Designing a minibinder against a copper(I)-binding protein from Actinomycetes

Target, the copper(I)-binding protein: MSLGMMYTAVFTGVAVTAQQDLFELTAPSTRAVVIHQVVLSQSTEVGDAQEESLSVLLRRGSSATTSGSGGGTATPARLQSGFAAAGSTVEINNTTKMSGGTITTVHSENWNVRAPLVILPPPELRIVLSPGERFTVELAATPADSFTVSGTLYFEEIGG

Starting binder: DSYESAEEYRSEFRRLFRRYGLDEEEREAASLFDAIAALGRREDGDAANYYLRVFYYTFRYLAENASPDAAREFLRGVAKQARYYLRQ

In silico complex, binder last:
Amino acid sequence: MSLGMMYTAVFTGVAVTAQQDLFELTAPSTRAVVIHQVVLSQSTEVGDAQEESLSVLLRRGSSATTSGSGGGTATPARLQSGFAAAGSTVEINNTTKMSGGTITTVHSENWNVRAPLVILPPPELRIVLSPGERFTVELAATPADSFTVSGTLYFEEIGG
Amino acid sequence: DSYESAEEYRSEFRRLFRRYGLDEEEREAASLFDAIAALGRREDGDAANYYLRVFYYTFRYLAENASPDAAREFLRGVAKQARYYLRQ
Repeated sequence: MSLGMMYTAVFTGVAVTAQQDLFELTAPSTRAVVIHQVVLSQSTEVGDAQEESLSVLLRRGSSATTSGSGGGTATPARLQSGFAAAGSTVEINNTTKMSGGTITTVHSENWNVRAPLVILPPPELRIVLSPGERFTVELAATPADSFTVSGTLYFEEIGG
Repeated sequence: DSYESAEEYRSEFRRLFRRYGLDEEEREAASLFDAIAALGRREDGDAANYYLRVFYYTFRYLAENASPDAAREFLRGVAKQARYYLRQ
């Protein structure tokens, strides 16, 4: 159960060849953002014999951080049509990562790419962004070979 | 930092409202506290306390690092969300 407005940001079938910020969310200036769930999966051909375990980091950036670049944008989808449009800006697959300011790694996990990565913490362990802060889902390892990734970021906006 | 009770959080909110000249918003915060009480009864008290903490620290962050107007806009949005929750 949530008190705020719920959204997703998605990307589907993107070729990933290097370390990058798979997601970068910037919280709006008057809302807090609660990160509910991160899902990553890949659809690269199963015949690839290479088994990969890739480092994934969840990081929080202060409002003074510099947004990454080199990727695209994902317009957040409302989980209920009556919600206001999301105030958050979501960028996908930035090859230049978020930098500067104060950056805190708040979750570290190795993703065995043969199975989806699902990060779904209980409420007390959710990452919360103050207005203007940034959140990234970072692929912190270079994949041995290009692979095709899809991702979903579930988040809640609280406030005006 | 943690507060031991909902009453401590209400007192801290009143202190912040007075400190930043947001007396009118104190009335709007009533729906927030009603929604938090309802959330604690309907769901569980830990979830209620979590949201109260998010509201308090976000409000204080805006008042200290942005402006009283930004904090006011945040609070009005939360109050609207709280009223929506209470009607479900």

Every structure and binding outcome here was computed, and none was measured.

Variant 1. With I to S at position 36, Y to I at position 51 and V to D at position 78, predicted affinity fell sharply. In the starting binder, I36 had grazed target L3, and V78 had rested on target I158. Binder Y51 had lain against target S2, L3, E156 and I158, hydrogen bonding to E156 and the L3 backbone. The variant could not be placed reliably on the target. Lost hydrophobic contact was a plausible cause, but no single swap could be blamed. The starting design remained the incumbent, the best so far.

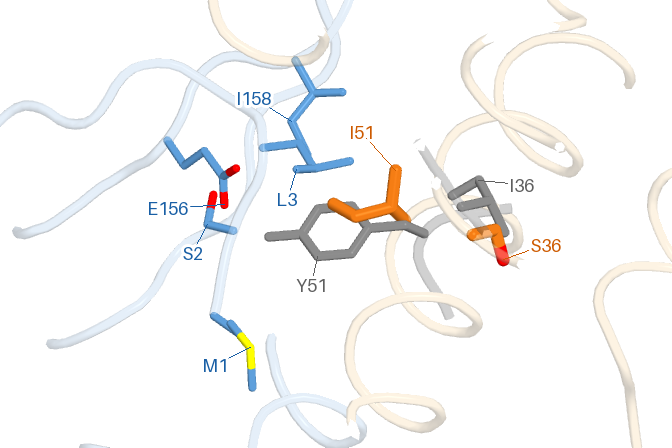
Binder swaps Y to I at position 51 and I to S at position 36, with old side chains gray, new ones orange, and target residues including L3, E156 and I158 blue. Each close-up shows one of several predicted models, with close polar atoms joined by dashes; some don't hold up in repeat predictions, and the text doesn't count them.

Variant 2. Carrying T to R at position 58, the binder was predicted to bind much less readily. On helix 3, T58 had nestled against target A32 and P131. No dependable complex emerged with arginine, which suggested that a long, charged side chain did not suit this small nonpolar patch. The swap was dropped.

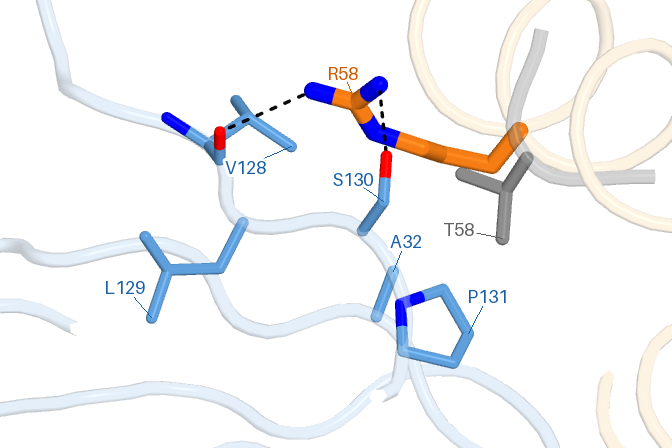
T to R at binder position 58, with target A32, V128 and P131.

Variant 3. For F to G at position 74, predicted binding was far lower. The F74 ring, on helix 4, had covered target I158 and G159, whereas the variant's placement was uncertain. Glycine removed the whole side chain and may also have loosened the helix. The incumbent stood.

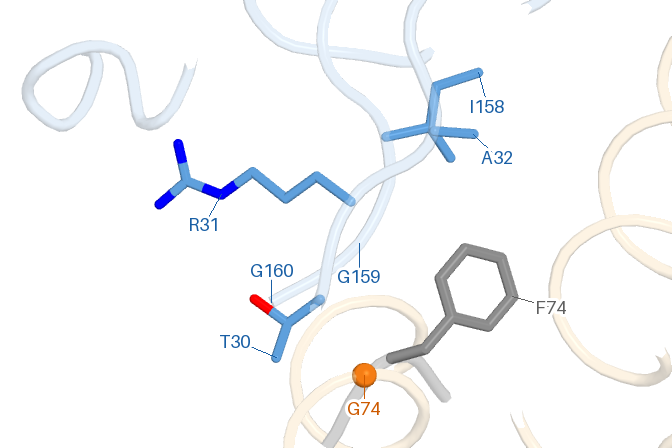
F to G at binder position 74, with target T30, I158 and G159.

Variant 4. Introducing F to L at position 74 lowered predicted affinity, and the swap was discarded. Again there was no reliable model of the complex, although the penalty was smaller than with glycine. Hydrophobic character alone seemed insufficient beside target I158 and G159, where a broad, flat ring probably fitted better.

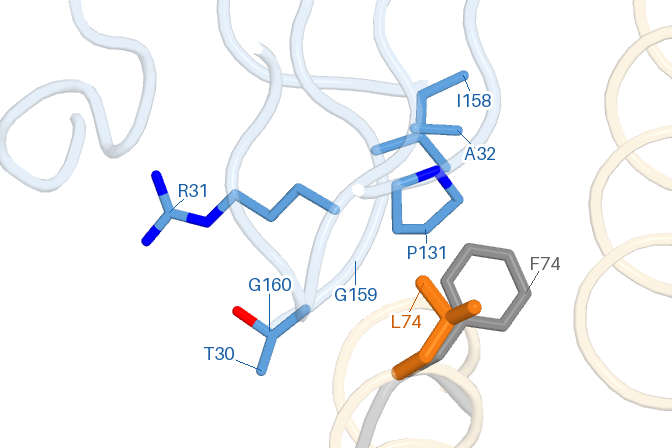
F to L at binder position 74, with target T30, P131, I158 and G159.

Variant 5. With T to Y at position 58, Y to W at position 61 and V to H at position 78, affinity was expected to drop steeply. Binder T58 had touched target A32 and P131, Y61 had met S130 and P131, and V78 had met I158. All three replacements were larger, so crowding was possible, but the predicted complex was too uncertain to show it. None was kept.

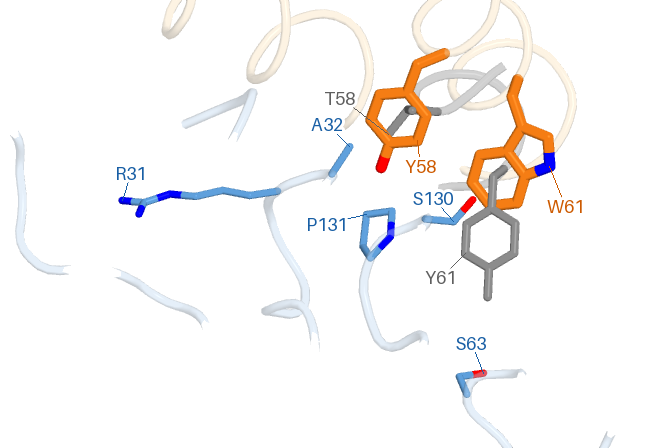
T to Y at binder position 58 and Y to W at position 61, with target A32, S130 and P131.

Variant 6. Given V to A at position 78, the binder was predicted to bind more readily. Valine had pressed against target I158, while alanine only brushed I158 and G159. Reduced contact did not itself explain the gain. Alanine may have stabilized helix 4 or let it settle more comfortably on the target. This variant became the incumbent.

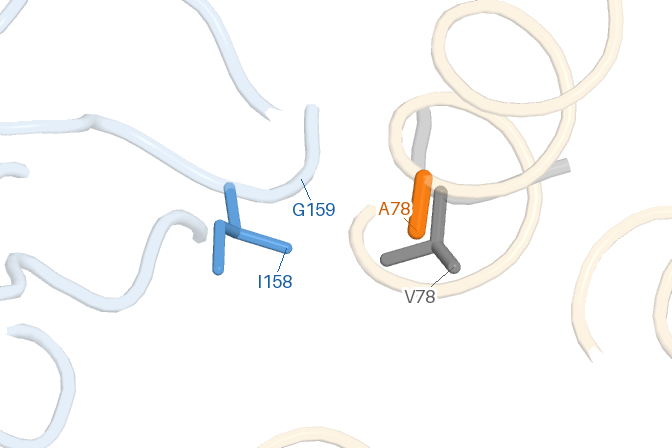
V to A at binder position 78, with target I158 and G159.

Variant 7. For D to R at position 46, computed binding held about steady. Binder D46, on helix 3, had put a negative charge near target E124. Arginine touched that glutamate and formed a salt bridge with it. The pairing brought no clear benefit, perhaps because charged groups must give up contact with water to meet. The incumbent retained D46.

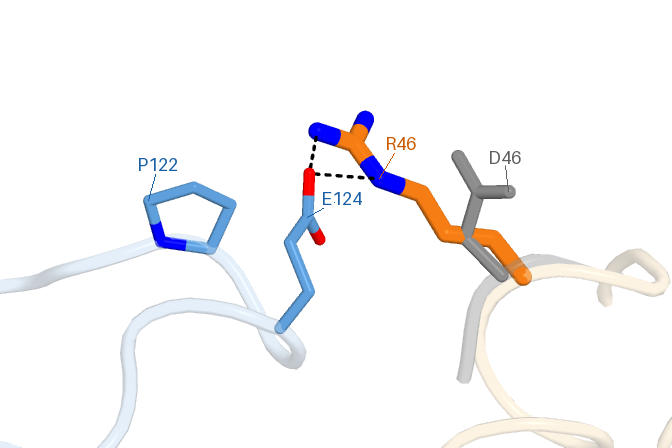
D to R at binder position 46, with target P122 and E124.

Variant 8. Introducing E to M at position 73, F to Y at position 74 and Y to F at position 85 greatly lowered predicted affinity. Binder E73 had leaned on target T30, whereas methionine only skimmed T30 and G160. Binder Y74 still met target I158 and G159, and F85 still met M1 and L3. Elsewhere, binder Y51 lost its hydrogen bond to the target L3 backbone. These modest changes did not readily explain so large a loss or single out a swap. All three were dropped.

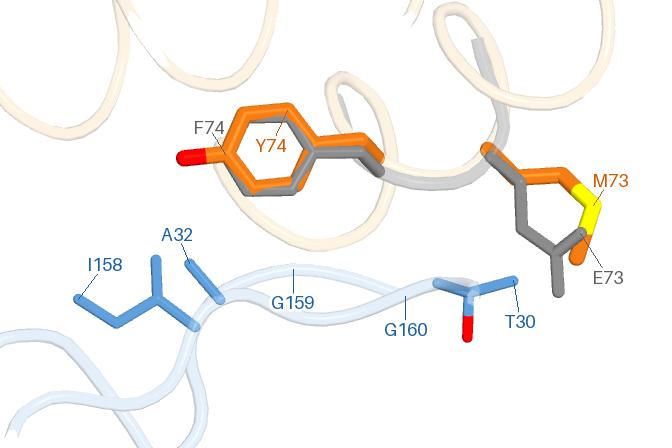
F to Y at binder position 74 and E to M at position 73, with target T30, I158, G159 and G160.

Variant 9. With Y to F at position 50, predicted affinity increased. On helix 3, Y50 had lain across target V34, P123, R126 and V128 and hydrogen bonded to the R126 backbone. Phenylalanine kept those neighbours without the bond, and binder Y51 picked up contact with target S2. This largely nonpolar patch may have preferred a ring with no hydroxyl to bury. The variant took over as incumbent.

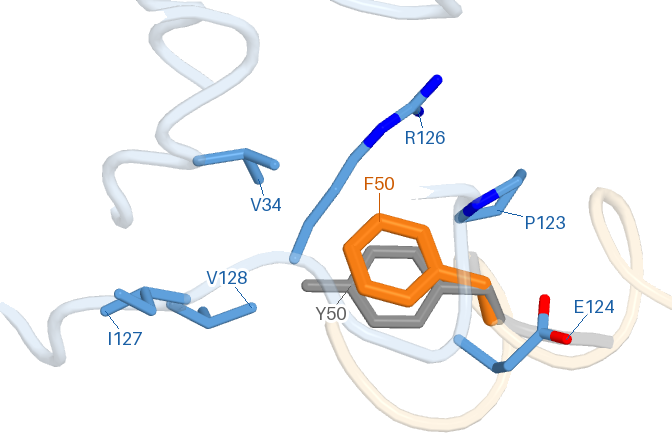
Y to F at binder position 50, with target V34, P123, R126 and V128.

Variant 10. Bearing Y to F at position 85, the binder was predicted to bind much as before. Tyrosine, near the end of helix 4, had touched target M1 and L3, while phenylalanine touched only L3. The hydroxyl and this M1 contact thus seemed dispensable, and the swap was unlikely to explain variant 8 by itself. Y85 stayed.

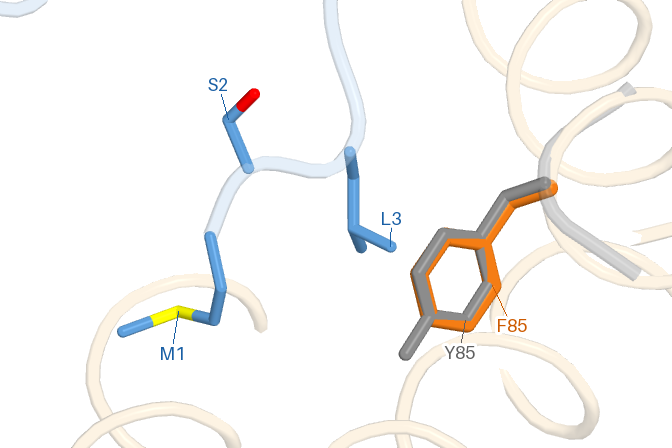
Y to F at binder position 85, with target M1, S2 and L3.

Variant 11. For D to R at position 46, now alongside F50, predicted binding was again essentially unchanged. A salt bridge with target E124 once more replaced a pair of nearby like charges, apparently too little to matter alone. The incumbent was retained.

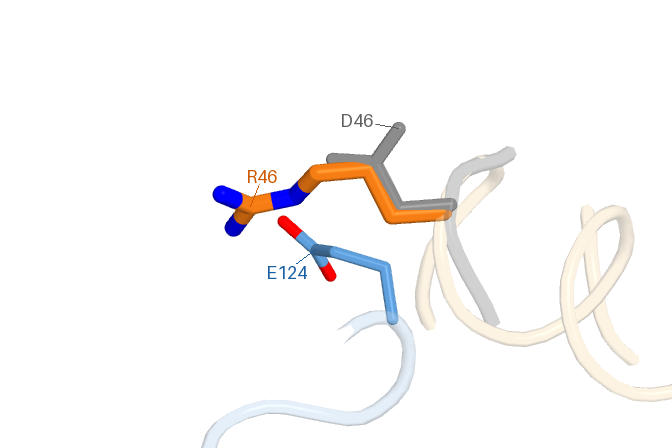
D to R at binder position 46, with target E124.

Variant 12. Introducing D to R at position 46, A to E at position 47 and F to Y at position 55 raised predicted affinity. Binder R46 met target P123 and formed its salt bridge with E124. Where binder A47 had scarcely reached target P123, glutamate rested on it and made a salt bridge with target R126. Binder Y55 kept the old ring's contacts with target L3 and I158, and binder A35 came against L3. Complementing both target charges was a plausible source of the gain, although the effects of E47 and Y55 were not isolated. All three swaps entered the incumbent.

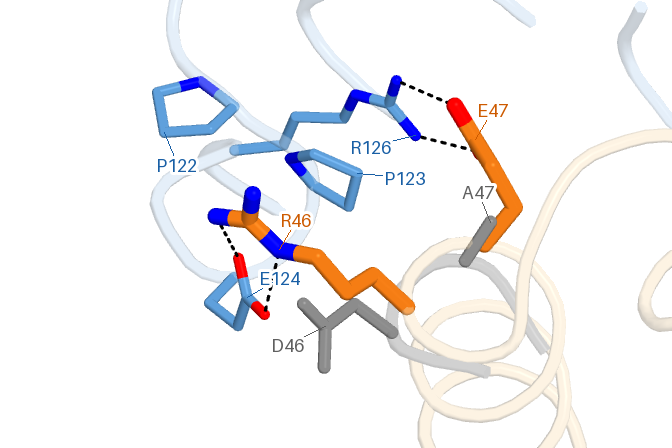
D to R at binder position 46 and A to E at position 47, with target P123, E124 and R126.

Variant 13. With E to V at position 73, affinity was expected to rise. Glutamate had contacted target T30, while valine met both T30 and the terminal G160. A compact, uncharged side chain probably sat more easily by the end of the target chain. The swap was carried forward.

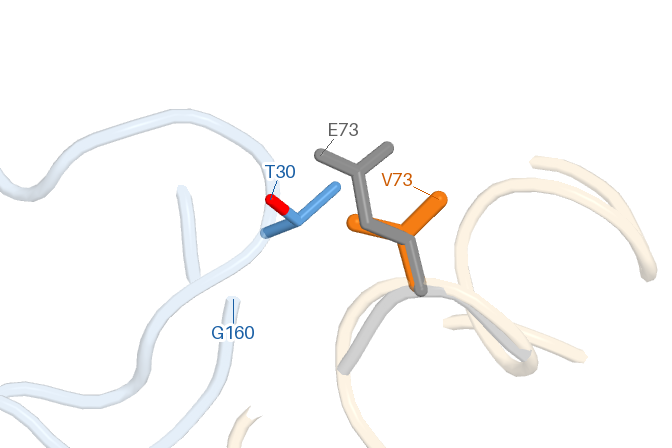
E to V at binder position 73, with target T30 and G160.

Variant 14. Carrying L to Y at position 62, the binder was predicted to bind less readily. Tyrosine preserved leucine's contact with target P131 and added a hydrogen bond to the target S29 backbone, while binder Y61 gained one to the P131 backbone. The added bonds left the decline unexplained, though fitting the larger ring may have carried a cost. The incumbent kept L62.

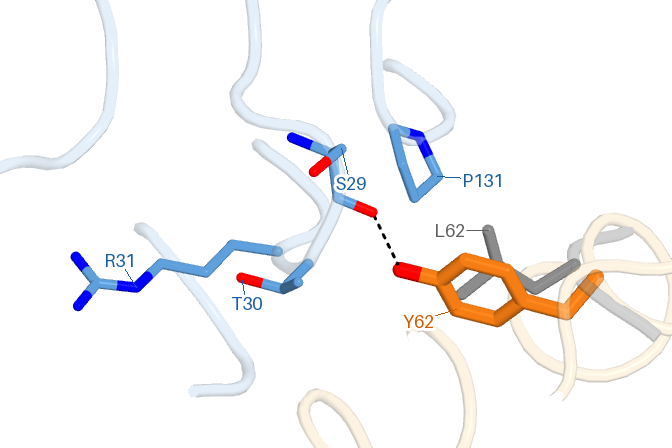
L to Y at binder position 62, with target S29, T30 and P131.

Variant 15. For Q to N at position 81, modelled binding was roughly level. Glutamine, on helix 4, had touched target I158 and hydrogen bonded to the backbones of E157 and G159. The shorter asparagine kept only the G159 bond and met target G4, which perhaps compensated. The swap was not adopted.

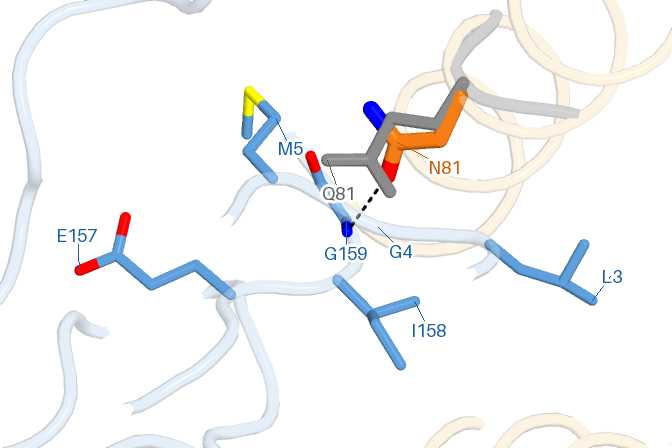
Q to N at binder position 81, with target G4, E157, I158 and G159.

The best design was variant 13, which carried R46, E47, F50, Y55, V73 and A78 and was predicted to bind far better than the starting binder.

Final binder: DSYESAEEYRSEFRRLFRRYGLDEEEREAASLFDAIAALGRREDGREANFYLRVYYYTFRYLAENASPDAARVFLRGAAKQARYYLRQ

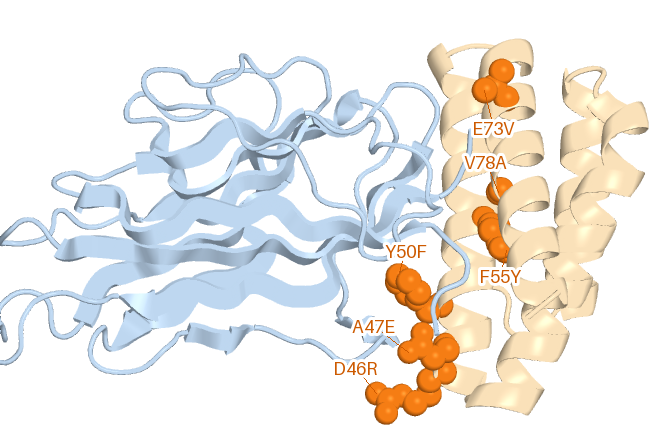
The whole final complex, with the target pale blue, the binder pale orange and the side chains that differ from the start as orange spheres.

Overall, the predictions favored a largely nonpolar face on binder helices 3 and 4. Its rings included F50 on target V34, P123 and V128, Y51 on target L3, E156 and I158, and F74 on target I158 and G159. Compact side chains were preferred elsewhere, with T58 and L62 by target P131, V73 by target T30 and G160, and A78 by target I158. Binder R46 and E47, opposite target E124 and R126, were favored as a set with Y55, although R46 alone made little difference. Position 81 accepted either amide, and position 85 either tyrosine or phenylalanine. The predictions argued against shrinking F74, placing arginine at position 58 or enlarging L62 to tyrosine, and against assuming that an added hydrogen bond or salt bridge would improve a design.